# Single-residue changes in a nanobody against an Algoriphagus HsdR N-terminal domain protein

The target is a type I restriction enzyme HsdR N-terminal domain-containing protein from Algoriphagus.

Target sequence: MTPEEWVRQHWINFLINHHDFPRGLFSLEKGMKYNQLQKRTDLVVFGRDSKPYLLVECKAPAIKIDENTLSQAMVYNTKLNCPNLILSNGLVHVYLEYSIDGGRFVQRKKPPKTP

Starting nanobody, numbered sequentially along the chain: EVQLVESGGGLVQAGDSLRLSCTASGRTSGIKTAAWFRQAPGKEREFVSVIRVKLGIEDYADSVRGRFSISADSAKNTVYLQMNSLKPEDTAVYYCAVTTKWPPEIAISLSDYDHWGQGTQVTVSS

In silico complex, binder last:
């Protein structure tokens, strides 16, 4: 198991067991198909309306979480349009939420609430 | 070095709007984060808003969220604070601050900032 996949699995467990995400969100056909077909260590959680809700970009612990890695994650999210973004290397986490009123991402101190 | 000059303060009535400006001069190319702080009479200087200037990522103190908006114009080396629906409790000296650091956690502490402006007075009468 790669370090990135280890971080991904820890986020799945955290969201379900410590942040009140229903286990059913991780078994939705659309989200599972996306996560199954991607060769990346990202995690996409779809809401019950079948729209993308949260993108978790998972990096190995040795990868620095900085302006460049965050910029890359935000560019990738333009393909998904998730309103919530987490960039994490397992040690350091950045939480972003899209503000419709402002038309831009706002940084939060905590992961997003369950959809 | 970096020098910051705030402007746009004044006396207004509750419910009014004001736009503050903070213009940077000197060695501005390394500025990564800009923020507004304020200090009311008899109180400690407190965080108002912050922007990561390149990515446009921002945050706000809860007391101003939804009423204030921060923005940056890199071509003018200027950061703005649009203050809408002003309340008497917004009365304070407003300070601009910048840093060349980019910590992953958003910079809301006074000690996160390297350079400070002189402040501009905002007074909101009831």
């Amino acid at each position: 198991m790669t370090p990135e996949e280890w971080v991904r699995q820890h986020w799945i467990n955290f969201l379900i067991n410590h942040h009140d995400f229903p286990r059913g969100l991780f078994s939705l056909e659309k989200g599972m198909k996306y996560n199954q077909l991607q060769k990346r260590t990202d995690l996409v959680v779809f809401g019950r309306d079948s729209k993308p809700y949260l993108l978790v970009e998972c990096k190995a612990p040795a990868i620095k979480i900085d302006e460049n890695t965050l910029s890359q994650a935000m560019v990738y999210n333009t393909k998904l349009n998730c309103p919530n973004l987490i960039l994490s290397n397992g040690l350091v986490h950045v939480y972003l939420e899209y503000s419709i009123d402002g038309g831009r991402f706002v940084q939060r101190k905590k992961p997003p609430k369950t959809p | 070095e970096v020098q910051l000059v705030e402007s746009g303060g004044g006396l207004v009535q509750a419910g009014d709007s004001l736009r503050l400006s903070c213009t940077a001069s000197g060695r501005t190319s390394g500025i990564k984060t800009a923020a507004w702080f304020r200090q009311a009479p008899g109180k400690e200087r407190e965080f108002v808003s912050v922007i990561r200037v390149k990515l446009g990522i921002e945050d706000y103190a809860d007391s101003v969220r939804g009423r204030f908006s921060i923005s940056a114009d890199s071509a003018k080396n200027t950061v703005y604070l649009q203050m809408n629906s002003l309340k008497p409790e917004d009365t304070a000296v407003y300070y601009c601050a910048v840093t060349t650091k980019w910590p992953p956690e958003i910079a809301i502490s006074l000690s996160d900032y390297d350079h400070w402006g002189q402040g501009t007075q905002v007074t909101v009468s009831s």

Every structure and every effect on binding described here comes from computation, not experiment.

## CDR3 side chains

I108T, in CDR3, may make the binder less potent at binding the target than the starting design, according to the prediction. Binder I108 only grazes target K109, and with the smaller, more polar threonine the nanobody can no longer be placed reliably on the target. So faint a contact does not explain the loss. The starting sequence remains the working design.

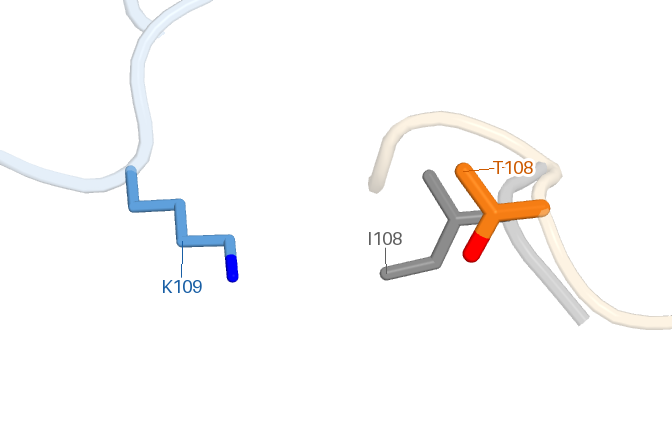
The I108T change beside target K109, with the old side chain in gray, the new one in orange and the target's residues in blue. These views use one predicted model apiece and draw its polar contacts as dashes; only those that persist from model to model count as bonds in the text.

With P104I, also in CDR3, the binder's predicted hold on the target is essentially unchanged. Binder P104 rests against target V92 and makes a backbone hydrogen bond to target Q107. Isoleucine preserves both interactions and also reaches target I65. The site appears to accept another aliphatic residue without rewarding the added contact, and proline stays.

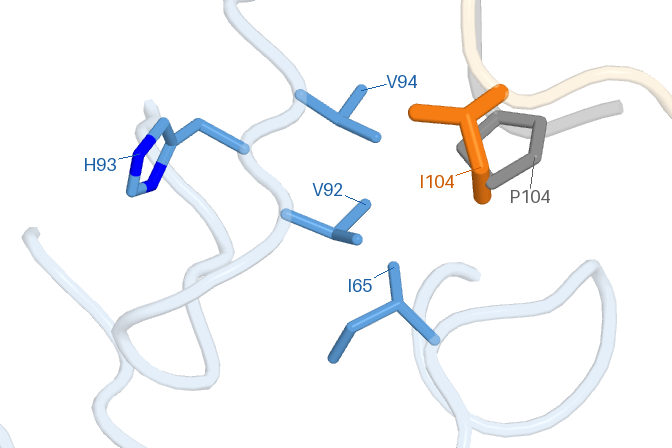
The P104I change with target I65, V92, H93 and V94.

## CDR2 and the target's strand

In this model, the CDR2 change G56A appears to leave the binder worse at binding the target. Binder G56 lies just within reach of R104 and F105 on a target strand, and the alanine mutant has no dependable bound arrangement. Glycine fits tight spaces and adopts backbone angles that other residues disfavor, so even a methyl group may disturb the loop. The working design retains G56.

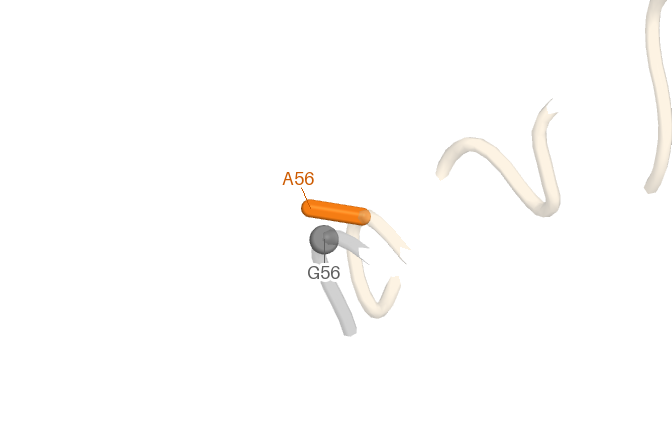
The G56A change, with no target residue close enough to be drawn.

R52L, in the same loop, is predicted to render the nanobody a less potent binder than the working design. Binder R52 forms a hydrogen bond to target Q107. Leucine is shorter and has no polar group to replace that bond, which may be why the mutant's position on the target becomes uncertain. The change is not kept.

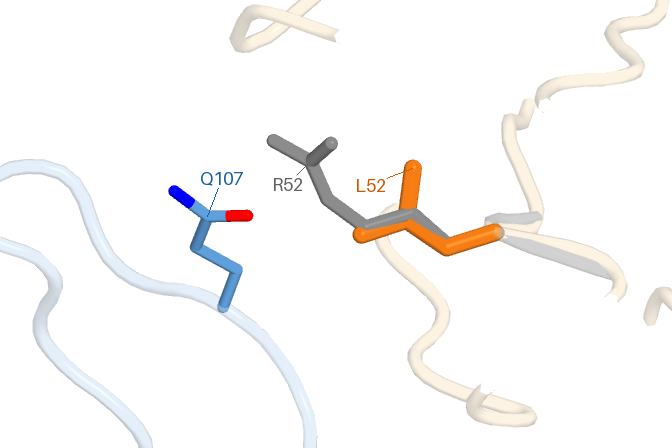
The R52L mutant laid onto the earlier design's pose, with target Q107.

With R52D, the modelled hold on the target loosens. Again no reliable complex emerges. Aspartate is polar, but it is probably too short to stand in for arginine at target Q107, and it would bring a negative charge near target E67. Together with the leucine mutant, this suggests that the position needs both reach and hydrogen-bonding ability, and R52 stays.

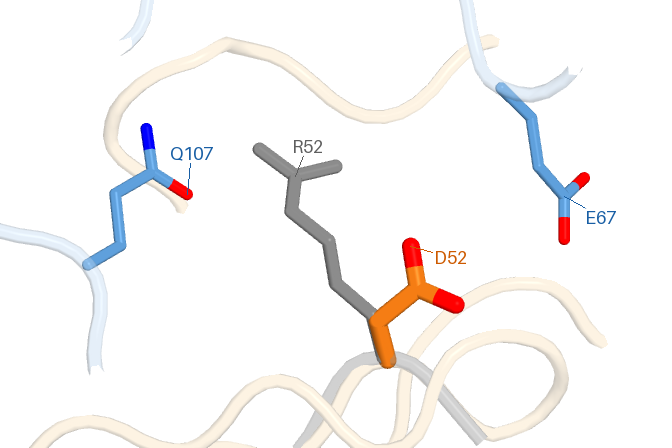
The R52D mutant laid onto the earlier design's pose, with target E67 and Q107.

The CDR2 change D59E appears, in the model, to leave the binder better at binding the target. Binder D59 makes only glancing contact with target V106 and Q107, whereas glutamate forms a salt bridge with R108, in the target loop just beyond the strand. The charge is the same, so the extra methylene presumably supplies the necessary reach. D59E enters the working design.

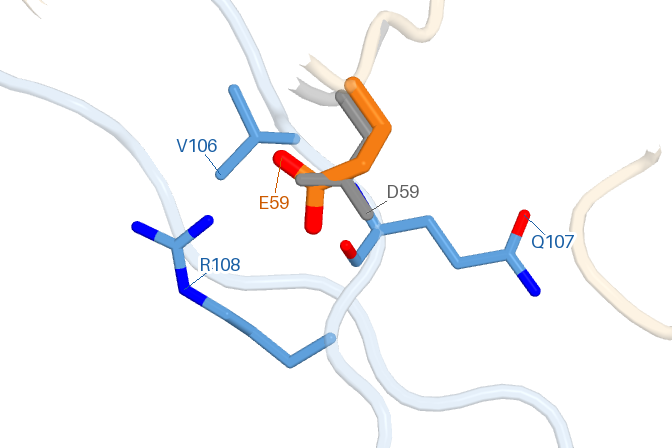
The D59E change with target V106, Q107 and R108.

E58V, at the neighboring position, is predicted to render the binder far more potent at binding the target than the working design. Binder E58 lies against target R104, forms a salt bridge with it, and shares a main-chain hydrogen bond with target Q107. Valine gives up the salt bridge but contacts both R104 and V106 of the target, and its backbone now bonds to that of target F105 as well as Q107.

Valine is β-branched and favors an extended backbone, so a plausible reading is that it improves strand-to-strand pairing while covering nonpolar surface on the target. That combination seems to be worth more here than the charge pair. E58V is carried forward alongside D59E.

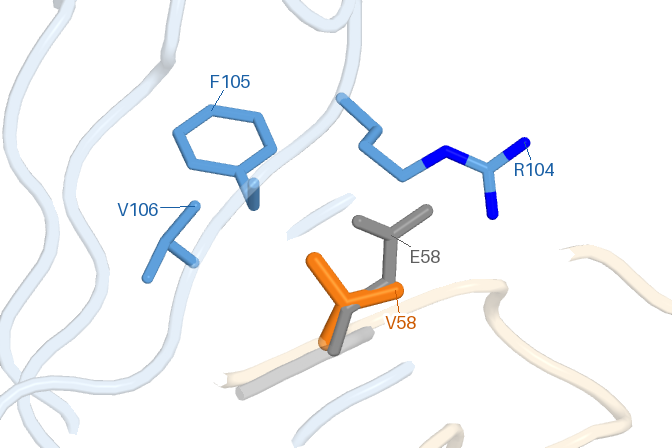
The E58V change with target R104, F105 and V106.

## The loops around the contact surface

With P104Y in CDR3, the binder's computed grip on the target weakens. In the current working design, binder P104 touches both I65 and V92 of the target. Tyrosine keeps the V92 contact and the backbone hydrogen bond to target Q107 but loses I65. Since reaching I65 brings no benefit in the earlier isoleucine mutant, a poor fit of the large ring is a likelier cause than that lost contact alone. Proline is retained.

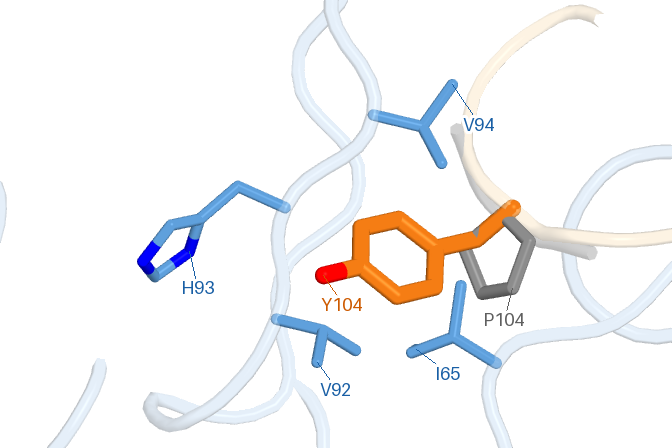
The P104Y change with target I65, V92, H93 and V94.

In this model, K54R in CDR2 appears to leave the binder no better or worse at binding the target. Binder K54 leans on E67 in a target helix, and arginine does likewise. One long, positively charged side chain seems to serve as well as the other, and the working design keeps lysine.

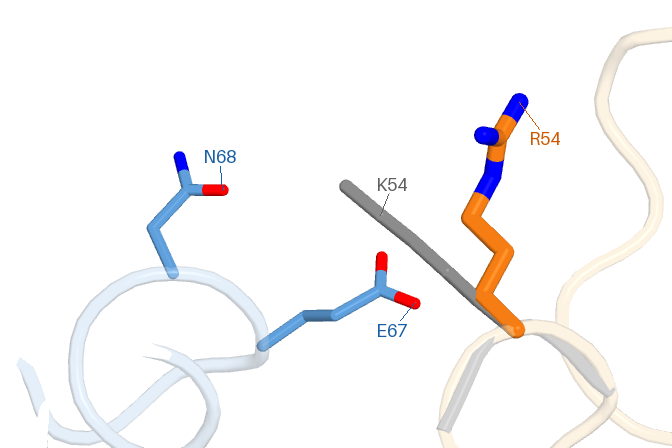
The K54R change with target E67 and N68.

S111E, in CDR3, is expected to leave the binder about as potent at binding the target as the working design. Neither serine nor glutamate makes lasting contact with the target, so the added negative charge probably has nothing across the interface to act on. The change is not adopted.

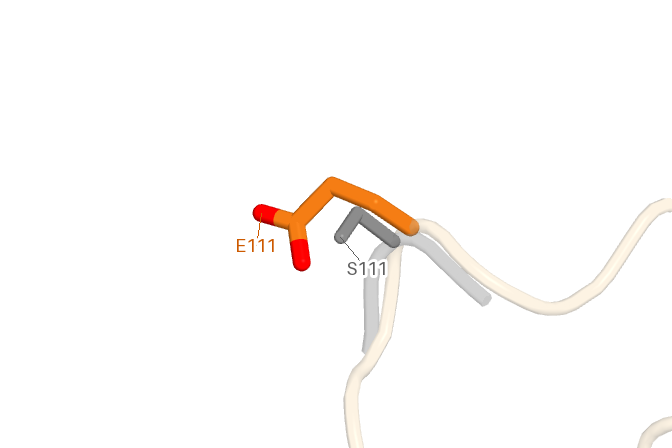
The S111E change, with no target residue near enough to be shown.

With P103T, also in CDR3, the predicted hold on the target tightens. Neither residue touches the target consistently, so direct contacts do not explain the gain. The position lies between binder W102, which contacts target D66, E67 and L70, and binder P104. Replacing one of two consecutive prolines may let those neighbors settle more comfortably, although this is conjecture. P103T joins E58V and D59E in the working design.

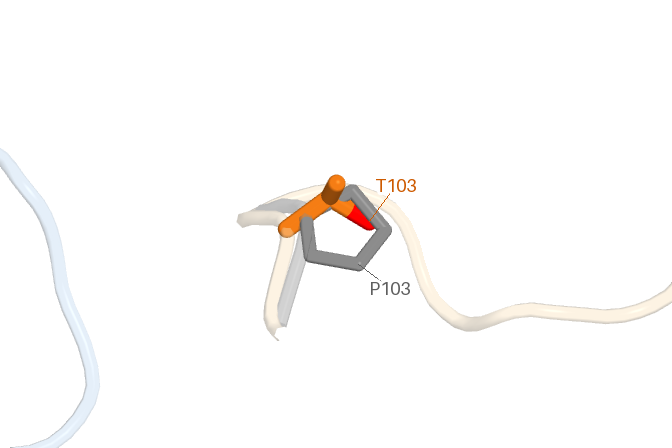
The P103T change, with no target residue close enough to be drawn.

The CDR1 change K32S appears to make the modelled binder neither better nor worse at binding the target. Binder K32 forms a salt bridge with target E67, while serine has no persistent contact. The bridge thus seems to contribute little, as is common for charge pairs that compete with water. K32 remains.

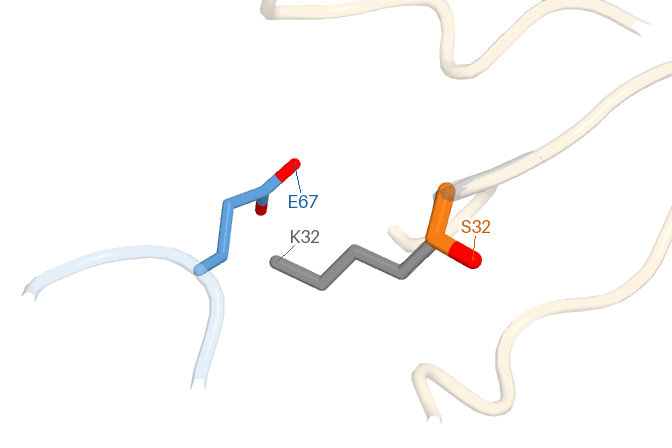
The K32S change with target E67.

K54R, now made in the design that carries P103T, is predicted to leave the binder about equally potent at binding the target. Binder K54 simply rests on target E67. Here arginine keeps that contact and adds a salt bridge to E67 and a hydrogen bond to target N68. The cost of desolvating and ordering a flexible side chain may cancel these polar gains, and lysine again stays.

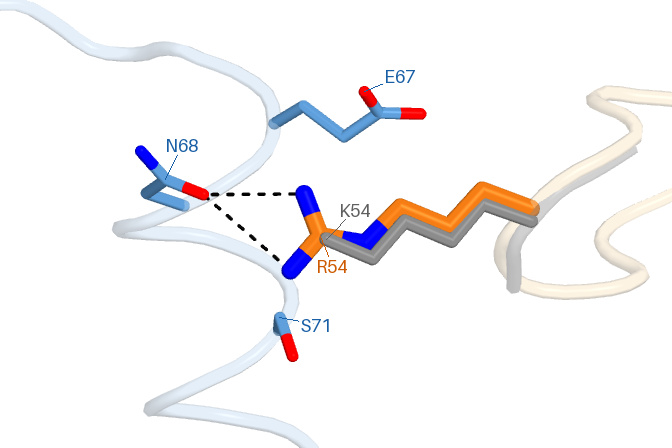
The K54R change with target E67, N68 and S71.

## Side chains near target Q107, R108 and K109

With R52T in CDR2, the binder's computed hold on the target loosens sharply. The hydrogen bond from binder R52 to target Q107 disappears, and threonine only brushes target E67. Elsewhere, binder K54 gains a hydrogen bond to target N68 and binder L55 comes to rest on target E67, but these do not compensate. Nonpolar, acidic and small polar replacements all fall short, which points to a need for arginine's long reach to Q107. The working design keeps R52.

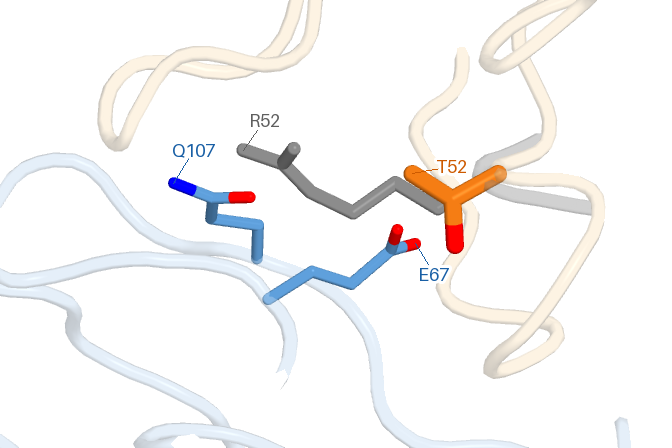
The R52T change with target E67 and Q107.

In this model, E59D, which restores the starting CDR2 residue, appears to leave binding no better or worse. The salt bridge from binder E59 to target R108 is lost, and aspartate again just skims target V106 and Q107. The earlier advantage of glutamate therefore seems to depend on context, perhaps because a binder with V58 and T103 relies less on this bridge. E59 is retained.

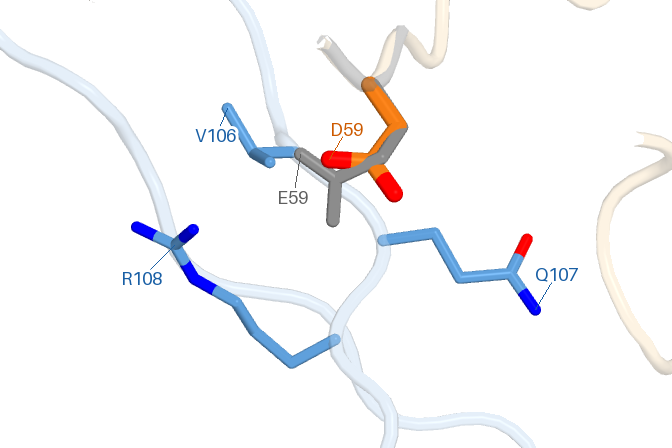
The E59D change with target V106, Q107 and R108.

I108T, made this time in CDR3 of the current working design, is predicted to leave binding potency about the same. The marginal contact between binder I108 and target K109 fades, and threonine finds no stable partner. The same change is unfavorable in the starting design, so a better-anchored interface may absorb a disturbance that the original cannot. I108 stays.

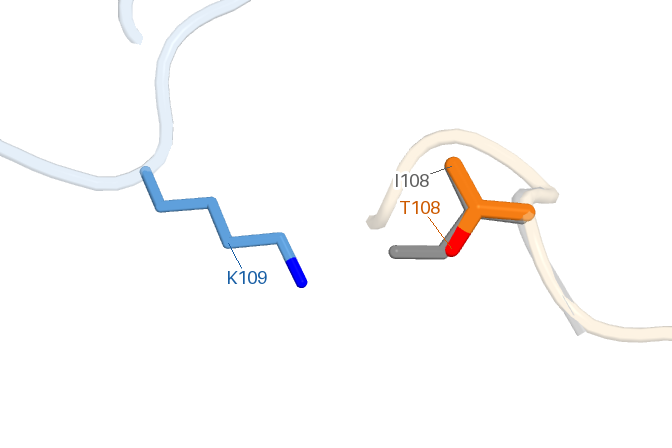
The I108T change with target K109.

## The interface as a whole

The best design overall carries E58V, D59E and P103T. It is predicted to bind far better than the starting nanobody, and its interface is modelled with confidence.

Final sequence: EVQLVESGGGLVQAGDSLRLSCTASGRTSGIKTAAWFRQAPGKEREFVSVIRVKLGIVEYADSVRGRFSISADSAKNTVYLQMNSLKPEDTAVYYCAVTTKWTPEIAISLSDYDHWGQGTQVTVSS

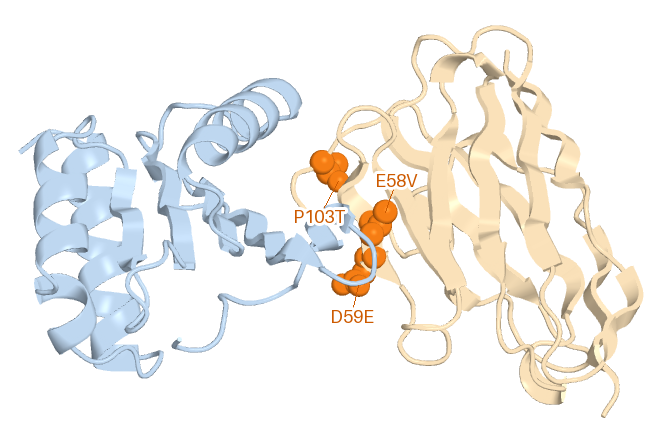
The whole final complex, with the target in pale blue, the binder in pale orange and the side chains changed by E58V, D59E and P103T as orange spheres.

The predictions favor a binder whose CDR2 pairs with the target strand from R104 to Q107. Valine at binder position 58 gives the largest gain, combining backbone hydrogen bonds with side-chain packing against target R104 and V106. Arginine is preferred at binder position 52 for its bond to target Q107, and glycine at 56, where the final backbone bonds to target R104. Glutamate at binder position 59 reaches target R108, though aspartate does about as well in the final context.

Nonpolar side chains supply much of the remaining modelled interface. Binder L55, I57 and W102 cover the target helix around L70, and binder I106 lies against target Q107, although no mutant tests these positions. In CDR3, the predictions favor threonine over proline at 103, and a modestly sized aliphatic residue, proline or isoleucine, at 104 beside target I65 and V92.

The predictions argue against shorter replacements for binder R52, even a methyl group at 56, and a bulky tyrosine at 104, while threonine at binder 108 is tolerated only in the improved design. They show no clear reward for salt bridges to target E67 from binder position 32 or 54, or for a negative charge at binder position 111.